# Reading the interface between an antibody Fv and a bacterial transferase

The starting design was an antibody Fv modelled against leucyl/phenylalanyl-tRNA--protein transferase (aat) from Deinococcus radiodurans. All structures and effects described here came from computer predictions of the interface, not from measurements.

Target sequence: MLAHMPAARTFLQHPDPLTREIAEGYAGGSFLMDNGDGLRWYGVPGRALVPLTEDAGLHVARRMRRELKHFRPSVDLAFDEVIAGCRGHLPGSPERDGEWISDELVEIYQHLHTTGLAHSFEVWQGDELAGGVLGLALGGAFIAESKFHRLTNGSKAALIHLAEHLDRQGFALLDAQIQNPHLATLGVYEVTDKEYRRLLRRALALDVEL

Starting design: VH: QVQLQESGPGLVKPSQTLSLTCSFSGFSLSTEGVGVGWIRQPSGKGLEWLAYIYWDDDKSYNPSLKSRLTISKDTSKNQVSLKITSVTAADTAVYFCARDLEYDFRGWYEFDYWGQGTLVTVSS VL: DIQMTQSTSSLSASVGDRVTITCRASQGISNYLSWYQQKPGKAVKLLIYAASKLQSGVPSRFSGSGSGTDYTLTISSLQQEDFATYFCQQYYKYPWTFGQGTKLEIK

Co-folded model of the target and the binder:
Amino acid sequence: MLAHMPAARTFLQHPDPLTREIAEGYAGGSFLMDNGDGLRWYGVPGRALVPLTEDAGLHVARRMRRELKHFRPSVDLAFDEVIAGCRGHLPGSPERDGEWISDELVEIYQHLHTTGLAHSFEVWQGDELAGGVLGLALGGAFIAESKFHRLTNGSKAALIHLAEHLDRQGFALLDAQIQNPHLATLGVYEVTDKEYRRLLRRALALDVEL
Amino acid sequence: QVQLQESGPGLVKPSQTLSLTCSFSGFSLSTEGVGVGWIRQPSGKGLEWLAYIYWDDDKSYNPSLKSRLTISKDTSKNQVSLKITSVTAADTAVYFCARDLEYDFRGWYEFDYWGQGTLVTVSS
Amino acid sequence: DIQMTQSTSSLSASVGDRVTITCRASQGISNYLSWYQQKPGKAVKLLIYAASKLQSGVPSRFSGSGSGTDYTLTISSLQQEDFATYFCQQYYKYPWTFGQGTKLEIK
Repeated sequence: MLAHMPAARTFLQHPDPLTREIAEGYAGGSFLMDNGDGLRWYGVPGRALVPLTEDAGLHVARRMRRELKHFRPSVDLAFDEVIAGCRGHLPGSPERDGEWISDELVEIYQHLHTTGLAHSFEVWQGDELAGGVLGLALGGAFIAESKFHRLTNGSKAALIHLAEHLDRQGFALLDAQIQNPHLATLGVYEVTDKEYRRLLRRALALDVEL
Repeated sequence: QVQLQESGPGLVKPSQTLSLTCSFSGFSLSTEGVGVGWIRQPSGKGLEWLAYIYWDDDKSYNPSLKSRLTISKDTSKNQVSLKITSVTAADTAVYFCARDLEYDFRGWYEFDYWGQGTLVTVSS
Repeated sequence: DIQMTQSTSSLSASVGDRVTITCRASQGISNYLSWYQQKPGKAVKLLIYAASKLQSGVPSRFSGSGSGTDYTLTISSLQQEDFATYFCQQYYKYPWTFGQGTKLEIK
């Protein structure tokens, strides 16, 4: 029986074995991918983290701040569409090379959505799904698994709106796993694996909801 | 079809500014996730990345060269430009431009299309 | 910075040969590795990304393998158009770095 308890312990002690296994892997600092040789757990020596606020280092240009007003955020309204977009399979989305989200991983995300670990964060222009982020919410940590756009700046807007939403909700950590040059221009920074695990442990103790 | 082509002066004197242009077709730098970067190869040596510019005008420079590099774009002309100031013989190389696509946190950040390269020689 | 080493700078081979080119990273790169083909006067061509995934339009005689720090490009039956310089690139950790290249020459 699941008693009311902090969100991270809810999943680490979840009666569903798959949900418990996935939560344990992420709580240990790993992440799941299928790079063409099956589903495997990965880790990185430098973990990429997104600052939640401009004061913490998130860079939002004045022009982008104005554009953000045209993107309306939501949570869990279009989960399957967000997964399809992240795979390059959503009509109107750019094609993608090199999928790491295999059919098996889609089934896992769909299952984790039913148990409350996996979520979608959407941004809209009018009735159009403009972009989104697929991720896991584990205590006060949000592990951003993938993102996509259908409309220009939809992916960037989704990430910025997500960071601000997480800040309002009291999250401590927005995890992007692997740094790249464009993420660095947004203020994304790396920490060592040791430091990441320390920060993650603290975030997992928080009792917050997406 | 995606194509990129570099153009440059061929010969530049020491201490001058080297200006390079990348003209491309088959994609737009206004499309989210799209970036164009510059890579060079000195004779008989390895490749060295120089700079990137992305669709949102965010830029990244090789730290060892940053004070001398300026990258810019003209989206309406499908062009990206690179300037390198105060050139020396060490800047003699073949210069390439290449496309990069950034889709994701764990996406593939490879140079999927390159130009043919343009030789620039720094000589008195 | 992650150093990429291609210990062999030049290989000689004949049409029809099976050729293996290696690339070693100074630390694990989790298959975030690409292989490129460079011919004089022609655009550089991406062959393999994610260590083993074949880029669209690249002949199936090209394959990539490896894990951790050690990666391999294989050409199963060498063709005349395959004589070129091949280099690897890691894109696991900024700054992205390249191997120095392996020139494949006619024996």

Binder residues are marked VH or VL and numbered sequentially along each chain, without an antibody numbering scheme.

In CDR-H3, VH F105 nestled among target A144, L159, A176 and L183, while VH D104 and VH R106 formed salt bridges with target R96 and E145, respectively. VH E32 hydrogen-bonded to the target backbone from N153 to K156, and the acidic CDR-H2 engaged target K156. Aromatic residues from both chains surrounded target P181. This design served as the first lead.

## 1. VH Y109R + VL K53T

VH Y109 in CDR-H3 rested against target N180, and VL K53 in CDR-L2 hydrogen-bonded to the backbone of target E99. The mutant was predicted to bind slightly more weakly and was set aside.

The arginine formed a salt bridge with target D97, but the threonine found no lasting partner, and VH E102 lost its salt bridge to target K147. The new charge pair may not have covered these losses.

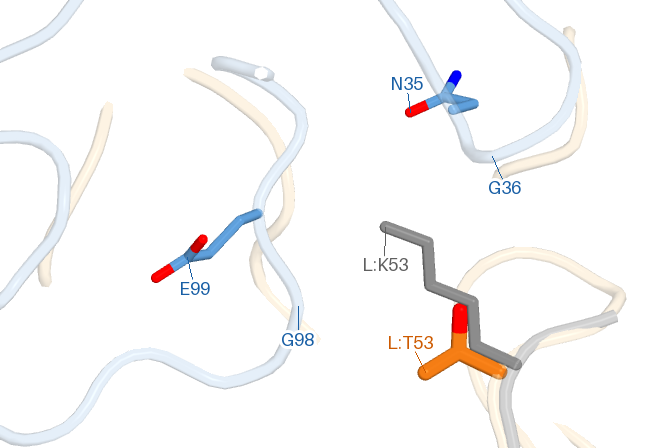
VL K53T is shown with the old side chain in gray, the new one in orange, and target N35, G36, G98 and E99 in blue. Here and below, any dashes link polar atoms that lie close in one sampled model; the description keeps to bonds found in a majority of the models.

## 2. VH E110K + VL K53T + VL K93S

VH E110 in CDR-H3 lay near the like-charged target D97, VL K53 bonded to the backbone of target E99, and VL K93 in CDR-L3 grazed target E190. These replacements were predicted to be tolerated, without displacing the current lead.

VH K110 paired with target D97, while VL T53 gave up the backbone bond and VL S93 only skimmed the surface. Relief of charge repulsion may have been offset by the lost bond.

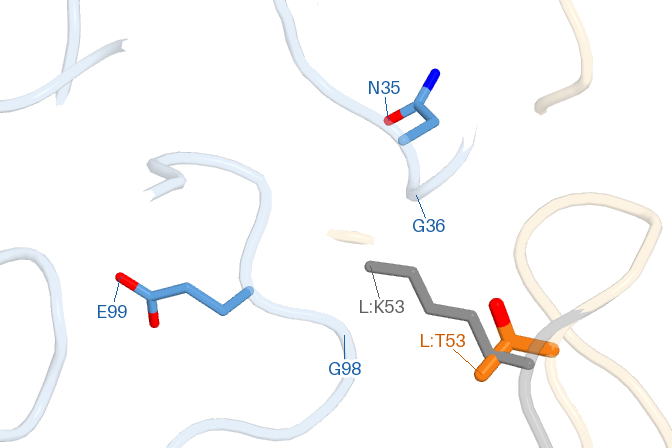
VL K53T is shown near target N35, G98 and E99.

## 3. VH L101K + VL K53T + VL K93S

VH L101 in CDR-H3 had no consistent target contact, while VL K53 and VL K93 met target E99 and E190 as before. The combination was predicted to be probably damaging and was not kept.

VH K101 only brushed target E95, and VL S93 hydrogen-bonded to target E190. VL T53 again lacked a partner, and VH W108 came away from target N35 and G98. Since the previous mutant shared both VL replacements, a lysine at VH 101 may have unsettled CDR-H3, although VH E110K was also absent here.

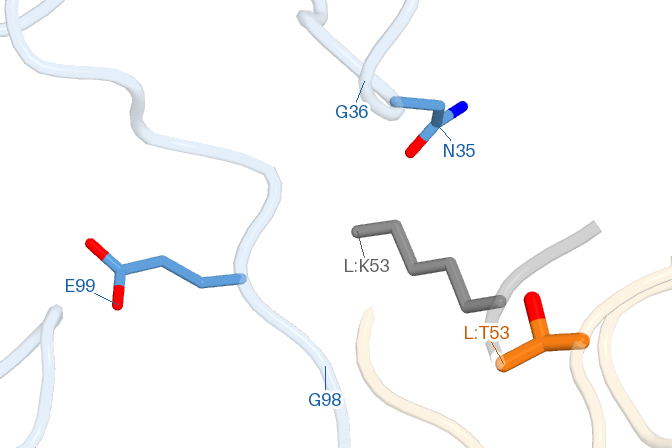
VL K53T appears beside target N35, G36, G98 and E99.

## 4. VH D58E + VL A50K + VL Y94W

VH D58 in CDR-H2 formed a salt bridge with target K156 and a hydrogen bond with target T185. VL A50 in CDR-L2 had no regular partner, and VL Y94 in CDR-L3 lay against target P181. This mutant was predicted to bind far more tightly and became the current lead.

The longer VH E58 kept the salt bridge and hydrogen-bonded to target H59. VL K50 reached target N35, VL W94 covered target Q179 as well as P181, and VL K93 gained a salt bridge to target E190. Larger side chains plausibly filled gaps at the interface, but their contributions could not be separated.

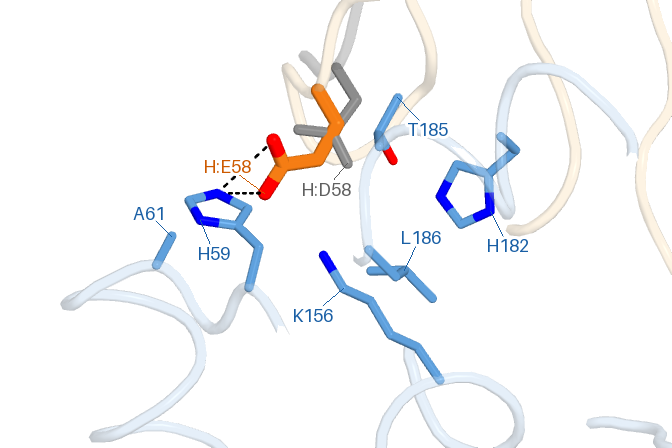
VH D58E is shown with target H59, K156, H182 and T185.

## 5. VH E58D + VL W96R

VH E58 contacted target H59, K156 and T185, while VL W96 in CDR-L3 leaned on target P181. Replacing them was predicted to be damaging, so the current lead stood.

The aspartate retained the salt bridge but no longer bonded to target H59. The arginine still touched target P181, though a charged side chain probably suited the proline ring less well than tryptophan did. Either replacement could have caused the decline.

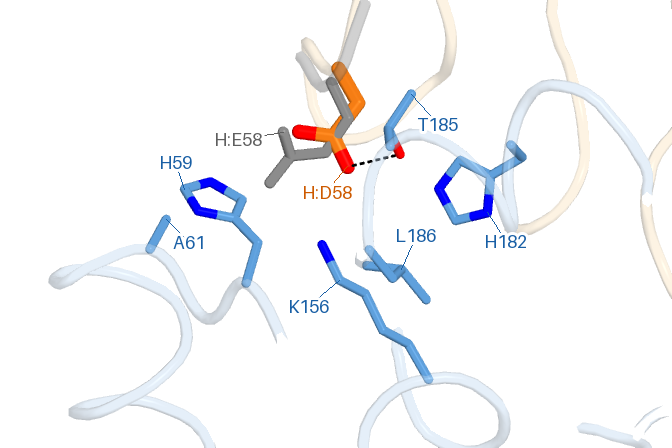
VH E58D is shown among target H59, K156 and T185.

## 6. VH D56E

VH D56 in CDR-H2 paired with target K156 and hydrogen-bonded to target H182. Lengthening it was predicted to be slightly advantageous, and the mutant became the current lead.

Glutamate kept the same partners, while nearby VH S60 gained a hydrogen bond to the backbone of target P181. The extra methylene may have let the loop sit more comfortably without sacrificing the charge pair.

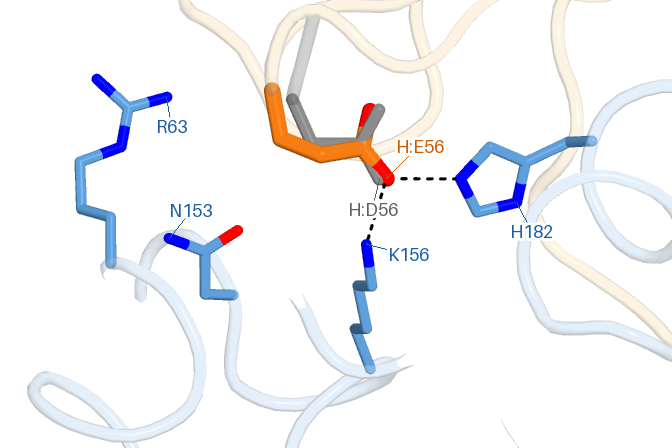
VH D56E is shown with target R63, N153, K156 and H182.

## 7. VH E56D + VL K50R

VH E56 engaged target K156 and H182, and VL K50 now hydrogen-bonded to target N35. The mutant was predicted to bind more weakly and was dropped.

Both new residues preserved those polar interactions, but VH S60 lost its backbone bond and VH D104 lost its hydrogen bond to target W100. Undoing the previous small gain probably contributed, while the arginine's role remained unclear.

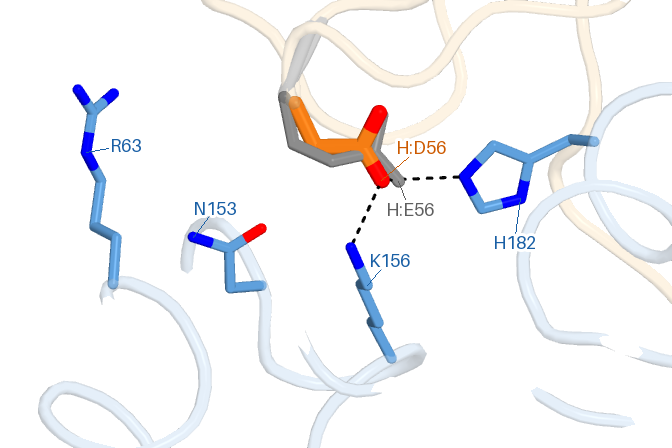
VH E56D appears near target R63, K156 and H182.

## 8. VH E56D + VH W108Y + VH Y109P

VH E56 held target K156 and H182. In CDR-H3, VH W108 lay against target D97 and VH Y109 only grazed target R96. The three replacements were predicted to be tolerated, leaving the current lead in place.

VH D56 kept its polar partners, VH Y108 packed against and hydrogen-bonded to target W100, and VH P109 brushed target D97. The CDR-H3 replacements may have offset a small cost from the shorter acid.

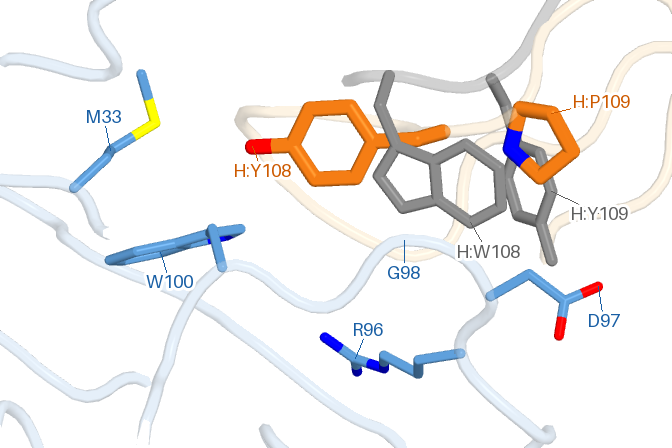
VH W108Y + VH Y109P is shown with target R96, D97 and W100.

## 9. VH E56D + VH E58D + VL W94Y

The two VH glutamates shared target K156, with VH E58 also reaching target H59, and VL W94 spanned target Q179 and P181. Predicted binding was far weaker, and the current lead was retained.

Both aspartates still formed salt bridges, but the bond to target H59 and the packing against target Q179 disappeared. Reach and surface coverage therefore seemed to matter beyond charge. This mutant differed from the start only by VL A50K, suggesting that the lysine alone did not explain the gain in mutant 4.

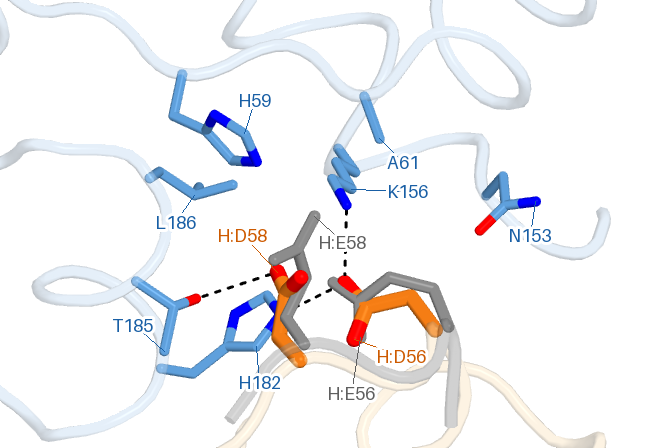
VH E58D + VH E56D is shown with target H59, K156, H182 and T185.

## 10. VH F105L

VH F105 occupied a pocket that included target A144, L159, A176 and L183. Leucine was predicted to be tolerated but was not adopted.

It stayed against target A144, S146, K147 and L183 while falling short of E145, L159 and A176. The pocket apparently accepted a smaller hydrophobic side chain without needing an aromatic ring.

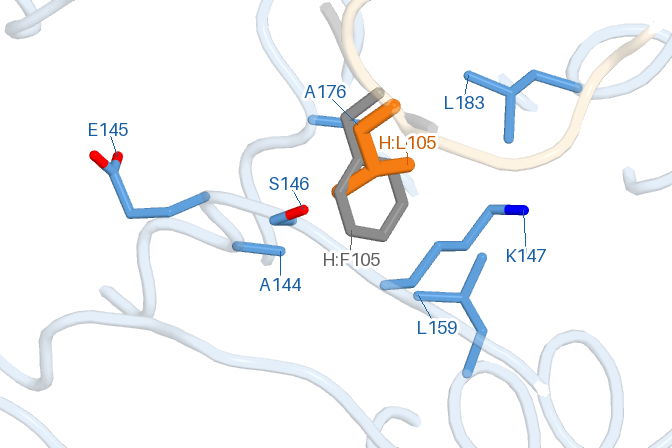
VH F105L is shown among target A144, S146, K147, L159, A176 and L183.

## 11. VH Y109P + VH E110D

VH Y109 made only glancing contact with target R96, and VH E110 had no persistent partner in the current lead. The pair was predicted to be advantageous and was carried forward.

Neither new residue touched the target consistently, so direct contacts did not explain the gain. Elsewhere, VL Y32 settled against target M33 and VL Y92 against target I178. Proline restricts the backbone, and together with the shorter acid it may have favored a better-fitting loop shape.

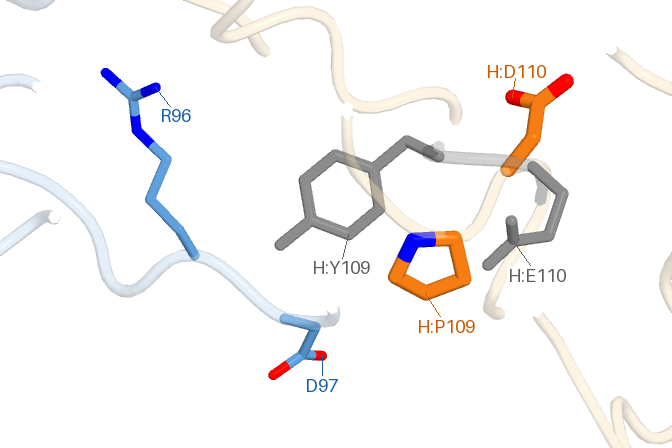
VH Y109P + VH E110D is shown with target R96 and D97.

## 12. VH P109K + VL W96M

VH P109 had no regular target contact, whereas VL W96 rested on target N180 and P181. This mutant was predicted to bind more weakly, and the current lead stayed.

The lysine merely skimmed target D97, and the methionine touched target P181 but not N180. A more flexible CDR-H3, the missing aromatic surface, or both could have been responsible.

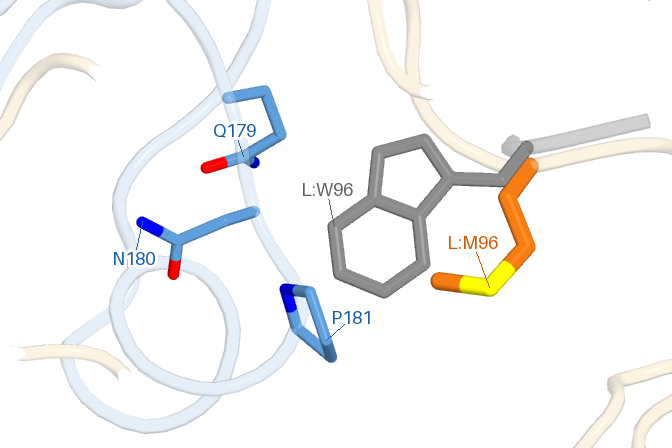
VL W96M is shown beside target Q179, N180 and P181.

## 13. VL K50Q

VL K50 hydrogen-bonded to target N35 and to the backbone of target G98. Predicted binding was essentially unchanged, and the current lead kept its lysine.

Glutamine preserved the bond to target N35, while neighboring VL Y49 gained one to target E99. A positive charge thus appeared dispensable here.

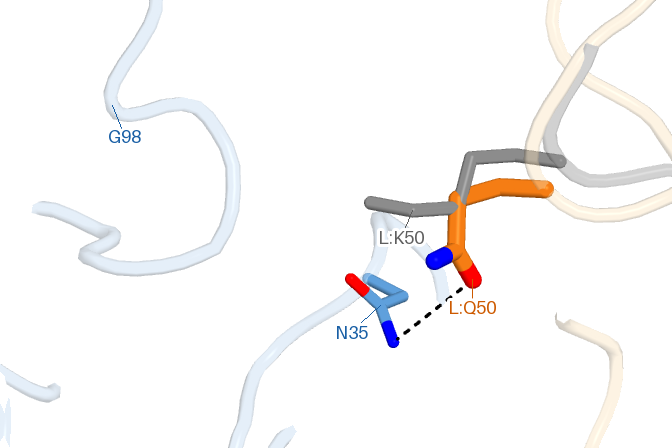
VL K50Q is shown with target N35 and G98.

## 14. VH E56D + VH D100Y + VL W96Y

VH E56 engaged target K156 and H182, VH D100 in CDR-H3 grazed target P181, and VL W96 covered target N180 and P181. The combination was predicted to be tolerated and did not replace the current lead.

Both tyrosines lay against target P181, with VH Y100 hydrogen-bonding to target N180 and VL Y96 to the backbone of target Q179. VH D56 kept its salt bridge to target K156, but VH E58 lost its own. These gains and losses may have cancelled.

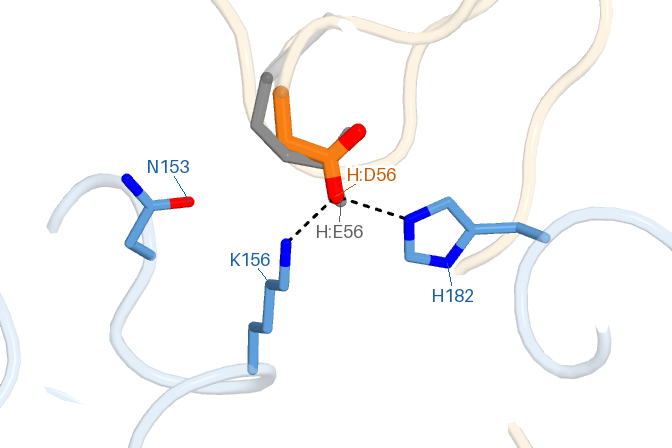
VH E56D is shown with target N153, K156 and H182.

## What this target wants from a binder

The best design carried VH D56E + VH D58E + VH Y109P + VH E110D + VL A50K + VL Y94W. It was predicted to bind far more tightly than the start, with a confidently modelled interface.

Final design: VH: QVQLQESGPGLVKPSQTLSLTCSFSGFSLSTEGVGVGWIRQPSGKGLEWLAYIYWEDEKSYNPSLKSRLTISKDTSKNQVSLKITSVTAADTAVYFCARDLEYDFRGWPDFDYWGQGTLVTVSS VL: DIQMTQSTSSLSASVGDRVTITCRASQGISNYLSWYQQKPGKAVKLLIYKASKLQSGVPSRFSGSGSGTDYTLTISSLQQEDFATYFCQQYYKWPWTFGQGTKLEIK

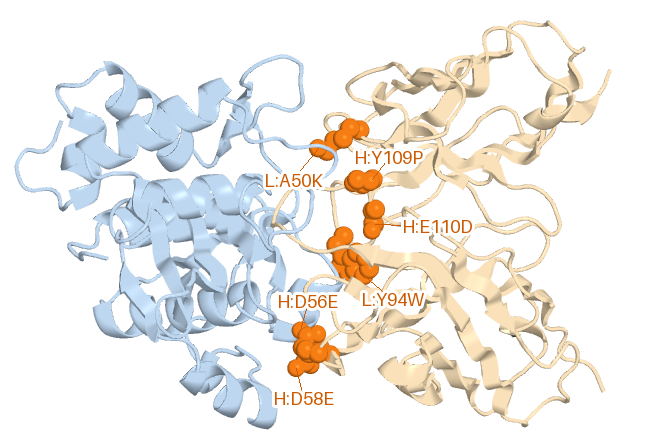
The final complex is shown with the target in pale blue, the binder in pale orange, and side chains that differ from the start as orange spheres.

The predictions favored an interface built on a hydrophobic residue at VH 105, either phenylalanine or leucine, flanked by VH D104 and VH R106 pairing with target R96 and E145. These charged residues and VH E32, which bonded to the target backbone, were never varied, so their importance was inferred from contacts alone.

Around that core, the predictions favored long acidic side chains at VH 56 and 58 facing target K156, H182 and H59. They also favored aromatic surfaces over target Q179 to P181, with tryptophan at VL 94 and tryptophan or possibly tyrosine at VL 96. Lysine or glutamine served at VL 50 opposite target N35, and VH P109 with VH D110 seemed to help indirectly.

Combinations that shortened VH E58 or put arginine or methionine at VL 96 were disfavored, though none of these replacements was tested alone. Mutants that added positive charge to CDR-H3 near target E95 or D97 brought no predicted gain, even when a new salt bridge formed.